Sequence edits to an 80-residue minibinder against a bacterial ACT domain-containing protein

The target, a bacterial ACT domain-containing protein (possibly one domain of a longer chain), has the sequence: MTRALRFSRVPGSFAISRLAAHAAVPEWALRGLFFSVTSTGEELSIVCAGAQVPAEIVHENGWACLKLHGPFPFSETGILASFVRPLSERAIPIFAVSTFDTDYVLVKEEWVEKAVQALREAGHEEAQGQNP
The starting minibinder has the sequence: GDDEREELLRLIREVLELLQDLARRGIYDAFSVSFIVDSDDDDDAYAASVYFRKGGRPAYVYHSNDRKFLERLLDILRAL

The target site centers on a strand, F34 to S39, with L44, K67, V97 and Y104 on other strands. Helix residues E27 and L30 and loop residues, among them V25, L33, T99 and D101, surround it. The surface is largely hydrophobic, with charges at E27, K67 and D101. The structures and the outcomes below are all computed, the outcomes from a model's score of the interface; nothing here is measured. In each trial, swaps are made on the best design so far, called the parent.

Trial 1 makes the swaps V33I and I36L on the binder's first strand. The parent, here the starting design, has no confidently predicted placement on the target, so neither old residue has a contact to report. Computed binding stays about level, and the parent is kept. The variant has no reliable placement either. Both swaps exchange one aliphatic side chain for another, which probably changes too little to matter.

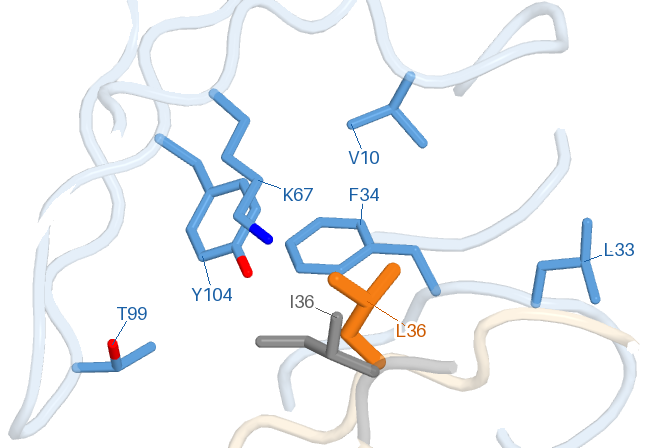
Close-up of the binder swap I36L, with the old side chain in gray, the new one in orange and target residues, including L33, F34, K67 and Y104, in blue. Only one of the repeated predictions is pictured each time, with dashes for its possible hydrogen bonds; the text follows the consensus of the predictions, so the two can differ.

Trial 2 tests D29N and S34K, also on the first strand, again with no dependable contacts beforehand. This variant is predicted to bind worse, and the parent stays. With no trustworthy placement after the swaps, the contacts cannot say why. A long, charged lysine in place of a small serine at 34 is one possible cause.

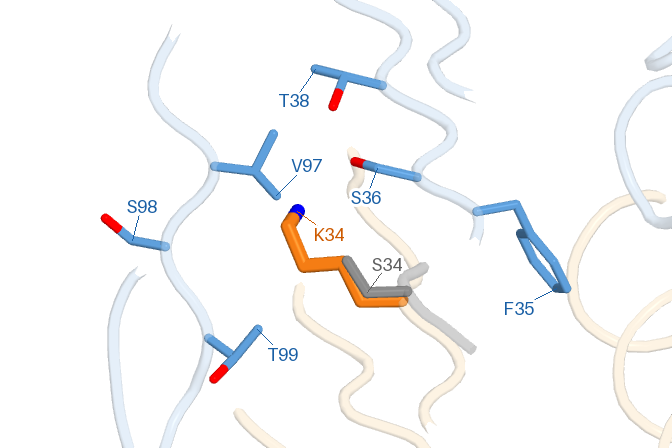
Close-up of the binder swap S34K, with target residues including F35, S36, T38 and T99.

Trial 3 pairs R5L, on the first helix, with D29N. Computed binding is about unchanged, so the parent remains. L5 now lightly touches the target's L33, and N29 grazes the target's T40 and G41. Contacts this slight would be expected to add little.

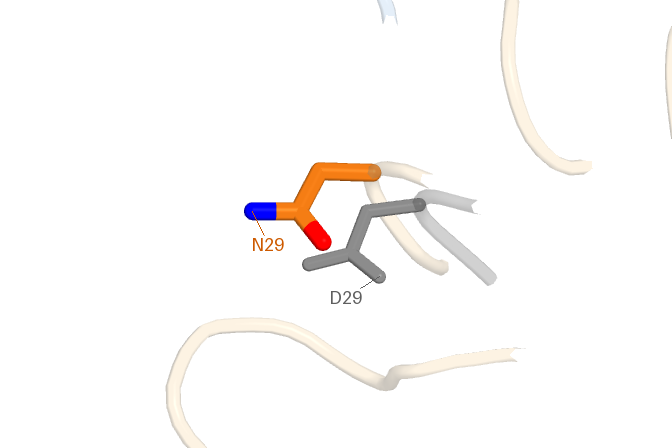
Close-up of the binder swap D29N, where no target residue is close enough to be drawn.

Trial 4 combines L9I and R24P, both on the first helix. The result is roughly a tie with the parent, which is retained. I9 rests against the target's F35, a hydrophobic match, while P24 has no lasting contact. Proline cannot offer arginine's charge or hydrogen bonds, but the pair does not show what either swap does alone.

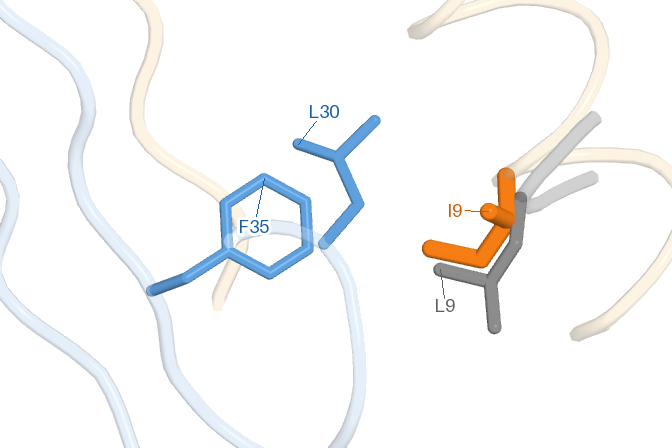
Close-up of the binder swap L9I, with target residues L30 and F35.

Trial 5 brings F35Y and I36E to neighboring positions on the first strand, where the parent still lacks a confident placement. Computed binding goes up, and the double variant becomes the new parent. Y35 packs against the target's L33 and F35, and its backbone hydrogen-bonds to the backbone of F35. E36 forms a salt bridge with the target's K67, a hydrogen bond to Y104 and packing against both. Opposite charges at E36 and K67 may help, though the two swaps are not separated.

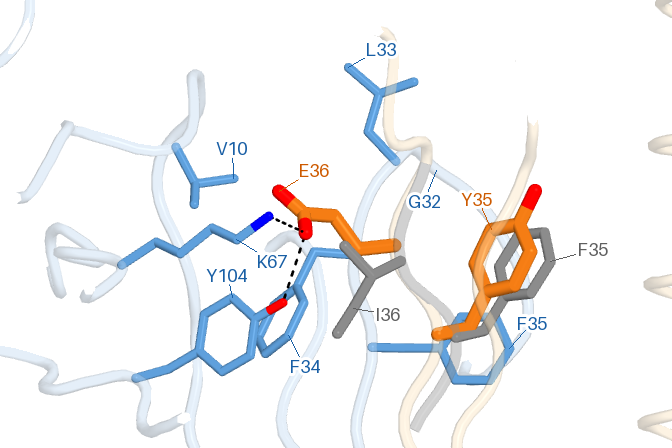
Close-up of the binder swaps F35Y and I36E, with target residues including L33, F35, K67 and Y104.

Trial 6 makes the swaps R13Y and F31S. In the parent, R13 on the first helix forms a salt bridge with the target's E27 and packs on E27 and L30; F31 packs on the target's S39 and shares a backbone hydrogen bond with it. The variant is predicted to bind far worse and is dropped. Its confident placement is gone. Tyrosine cannot replace arginine's charge, and serine lacks phenylalanine's bulk; either loss could contribute.

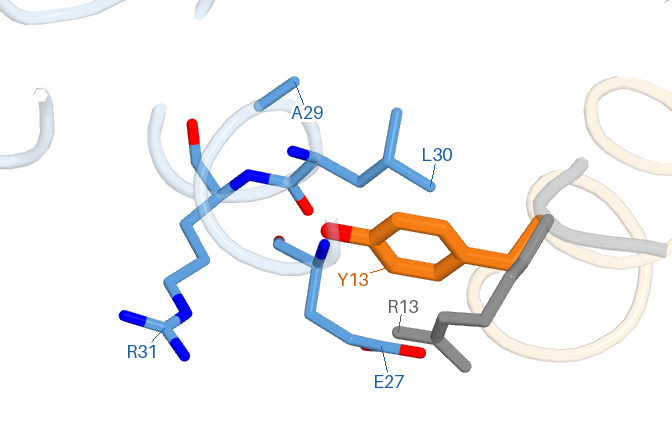
Close-up of the binder swap R13Y, laid onto the earlier design's pose, with target residues including E27 and L30.

Trial 7 tries R24Y with Y35H. R24 packs on the target's H22 and hydrogen-bonds to its backbone, while Y35 has the L33 and F35 contacts described above. Computed binding falls sharply, and the parent stands. No confident placement survives. Histidine is smaller and more polar than tyrosine, which may suit the hydrophobic surface less well, but the loss of R24 could matter too.

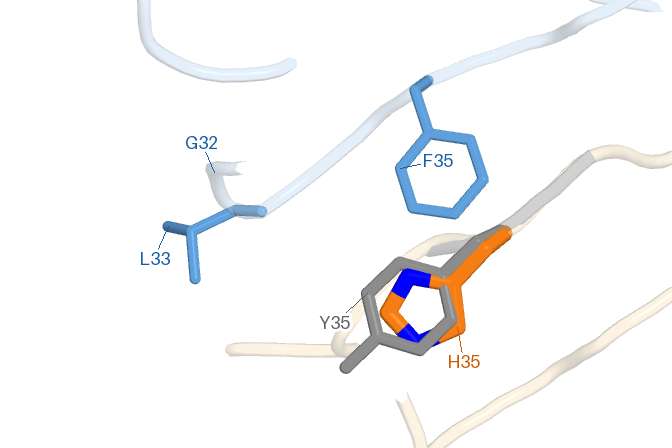
Close-up of the binder swap Y35H, with target residues G32, L33 and F35.

Trial 8 joins L16N to Y35M. L16, on the first helix, packs against the target's V25, L30 and V37; Y35 is again the residue facing L33 and F35. This pair is also predicted to bind far worse, so the parent carries on. The placement is lost once more. Polar asparagine is a poor match for three hydrophobic neighbors, and methionine gives up the aromatic ring; the trial cannot apportion the damage.

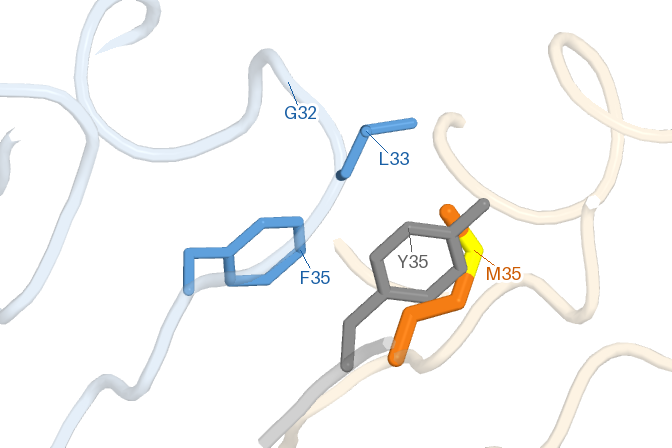
Close-up of the binder swap Y35M, laid onto the earlier design's pose, with target residues G32, L33 and F35.

Trial 9 enlarges two first-strand side chains with F31W and S34T. F31 packs on and backbone-bonds to the target's S39; S34 packs on and hydrogen-bonds to S36. The variant is predicted to bind better and becomes the parent. W31 keeps the backbone bond and reaches V25, V37 and L44 as well as S39. T34 keeps the S36 bond and also packs against F34 and T99. Elsewhere, the binder's S49 gains packing on T99, while L16 loses its contact with V37. More hydrophobic surface on both residues is a likely reason for the gain.

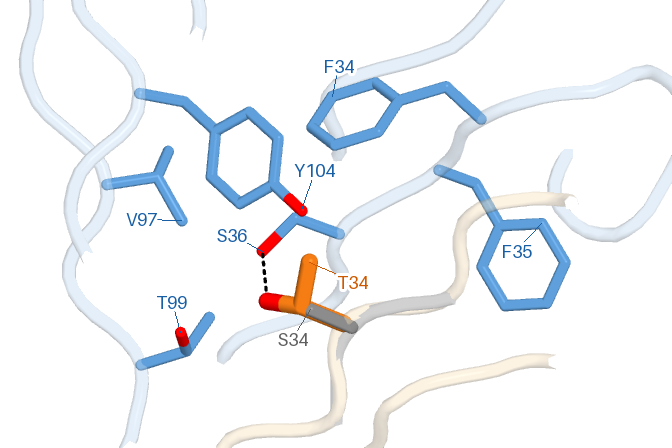
Close-up of the binder swap S34T, with target residues including F34, S36 and T99.

Trial 10 applies D29E and E36P. D29 only brushes the target's S39, T40 and G41, whereas E36 has its salt bridge with K67, its bond to Y104 and packing that now includes F34. Computed binding goes down, and the parent is kept. E29 touches what D29 did. P36 loses the salt bridge and hydrogen bond, keeping only light contacts with L33, F34 and Y104, and the neighboring V37 loses its backbone bond to the target's L33. Proline's rigid ring may disturb the strand here.

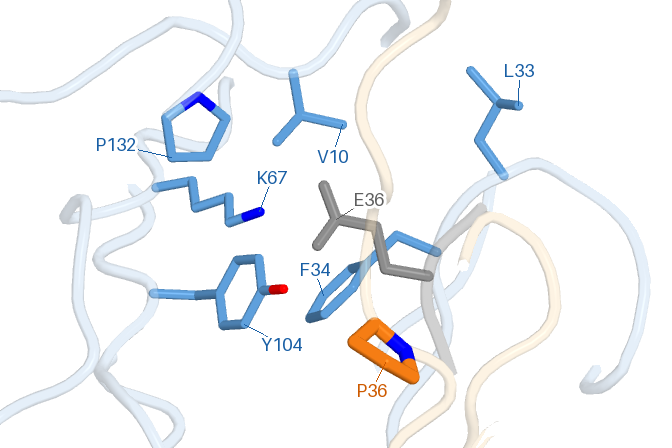
Close-up of the binder swap E36P, with target residues including L33, F34, K67 and Y104.

Trial 11 repeats D29E, now with S39D in the loop after the strand, where S39 packs on the target's N131. Computed binding is essentially unchanged, and the parent remains. E29 again touches the same three residues, and D39 only grazes N131. Both positions make marginal contacts, so small effects are unsurprising. The result also makes P36 the likelier cause of the drop in trial 10.

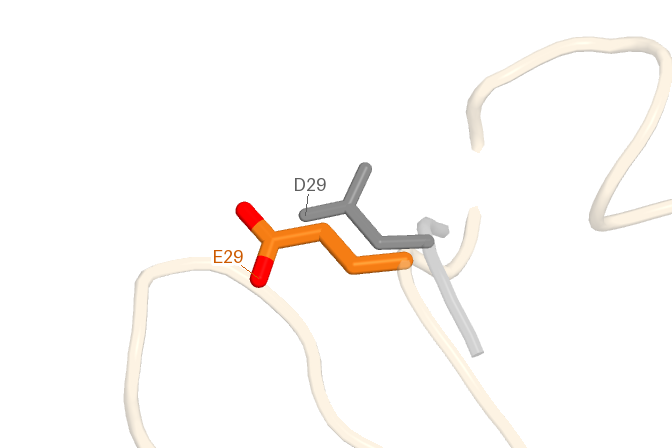
Close-up of the binder swap D29E, where no target residue is close enough to be drawn.

Trial 12 removes one charge and reverses another, with R13A and E36R. The old residues form salt bridges with the target's E27 and K67 respectively. The score barely moves, and the parent stays in place. A13 lightly touches L30, and R36 has slight contacts with L33, F34 and Y104. Losing both salt bridges would be expected to cost something, so the contacts do not explain this tie.

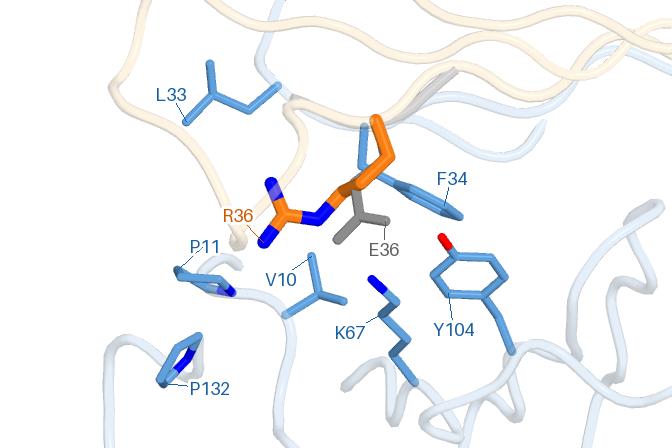
Close-up of the binder swap E36R, with target residues including L33, F34, K67 and Y104.

Trial 13 tests W31F and S39M. W31 packs against V25, V37, S39 and L44 of the target, and S39 of the binder against N131. Computed binding is again about equal, and the parent is retained. F31 keeps S39 and the backbone bond but gives up the other three contacts; M39 packs on the target's L33, and L16 regains V37. These new hydrophobic contacts may offset the smaller ring.

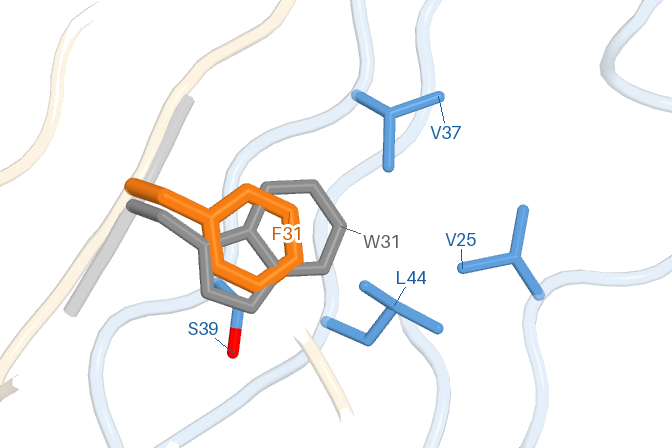
Close-up of the binder swap W31F, with target residues V25, V37, S39 and L44.

Trial 14 introduces V37Y at the end of the first strand and P58R on the third. V37 packs on the target's L33 and backbone-bonds to it; P58 has no lasting contact. The variant is predicted to bind better and is the new parent. Y37 keeps both L33 interactions, R58 still touches nothing steadily, and L16 recovers its packing on V37. Tyrosine's larger aromatic surface may help, but P58R is not ruled out.

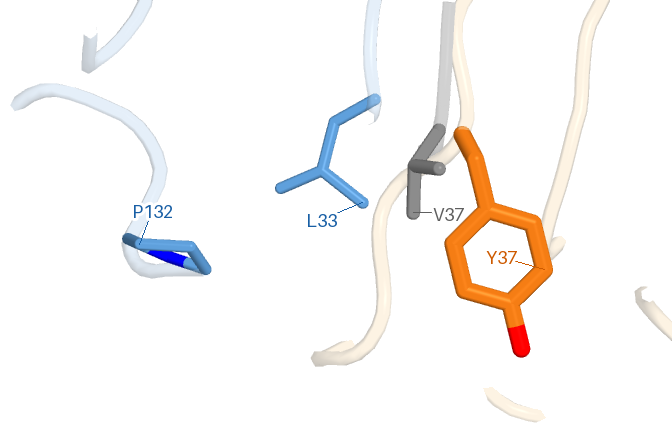
Close-up of the binder swap V37Y, with target residues L33 and P132.

Trial 15 changes both strand tyrosines, with Y35H and Y37F. Y35 packs on and backbone-bonds to the target's F35, and Y37 does the same with L33. Computed binding drops steeply, and the parent is kept. Both new residues retain those contacts, though R5 loses its bond to the backbone of G32 and L16 its packing on V37. Direct contacts do not account for so large a fall; histidine's greater polarity is a possible factor.

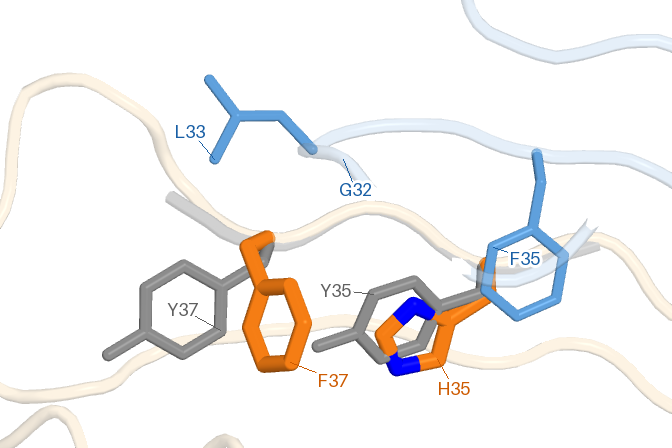
Close-up of the binder swaps Y35H and Y37F, with target residues G32, L33 and F35.

Trial 16 returns to L9I, now with A47S on the second strand. L9 packs on the target's F35, and A47 has no steady contact. Computed binding goes up, and this variant becomes the parent. I9 still packs on F35, while S47 slightly touches Y104. So small a change in contacts leaves the gain largely unexplained.

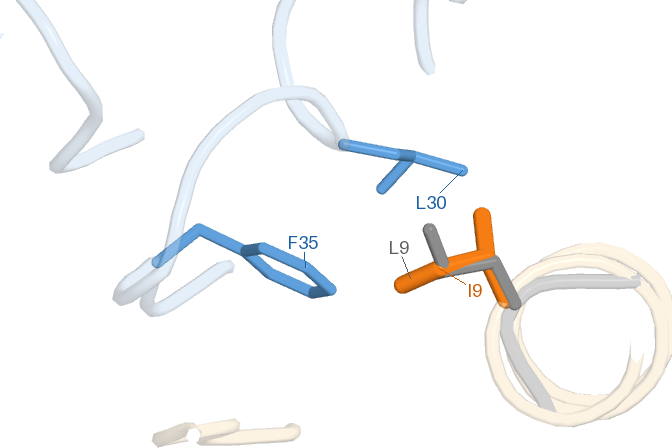
Close-up of the binder swap L9I on its new parent, with target residues L30 and F35.

Trial 17 makes the swaps A30G and K54D. A30 brushes the target's S39 and T40; K54, on the second strand, has no steady contact. The variant is predicted to bind far worse, and the parent is kept. G30 touches only S39, D54 nothing, and S32 loses its hydrogen bond to the backbone of V37. Glycine's flexibility may loosen the strand, though the charge reversal at 54 could also contribute.

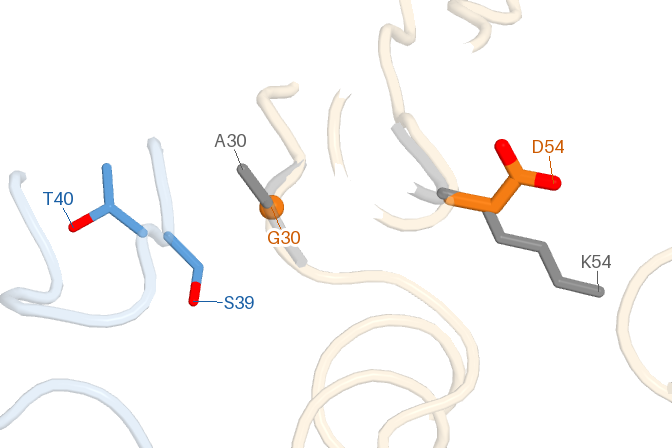
Close-up of the binder swaps A30G and K54D, with target residues S39 and T40.

The best design overall is the one from trial 16, carrying L9I, F31W, S34T, F35Y, I36E, V37Y, A47S and P58R. It is predicted to bind far better than the starting design, with a confident placement, and its sequence is: GDDEREELIRLIREVLELLQDLARRGIYDAWSVTYEYDSDDDDDAYSASVYFRKGGRRAYVYHSNDRKFLERLLDILRAL

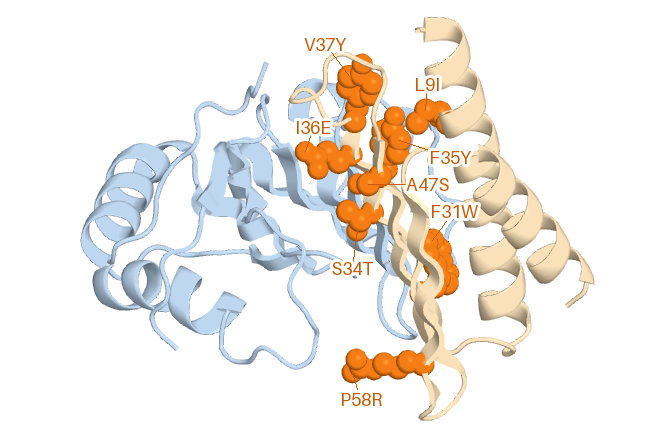
The whole final complex, with the target in pale blue, the binder in pale orange and the side chains that differ from the start as orange spheres.

The predictions favor a binder that lays its first strand along the target's 33 to 39 stretch, with backbone hydrogen bonds from W31, V33, Y35 and Y37 to the target's S39, V37, F35 and L33. Position 35 gives the most consistent signal: tyrosine is favored, and all three trials replacing it with histidine or methionine fall sharply, though always alongside another swap. Large aromatics also suit 31 and 37. Tryptophan and phenylalanine come out similar at 31, while serine there is part of a large loss. Threonine suits 34, beside F34, S36 and T99; lysine there is suspect.

On the helix, the target's F35, V25, L30 and V37 call for aliphatic side chains at 9, 12 and 16. Q20 and R24 supply hydrogen bonds around A21, H22 and A23. Glutamate at 36 and arginine at 13 match the charges of K67 and E27, but the tie in trial 12 means neither salt bridge is shown to be essential. What the predictions advise against is proline at 36, polar replacements at 16 and 31, and, more tentatively, glycine at 30.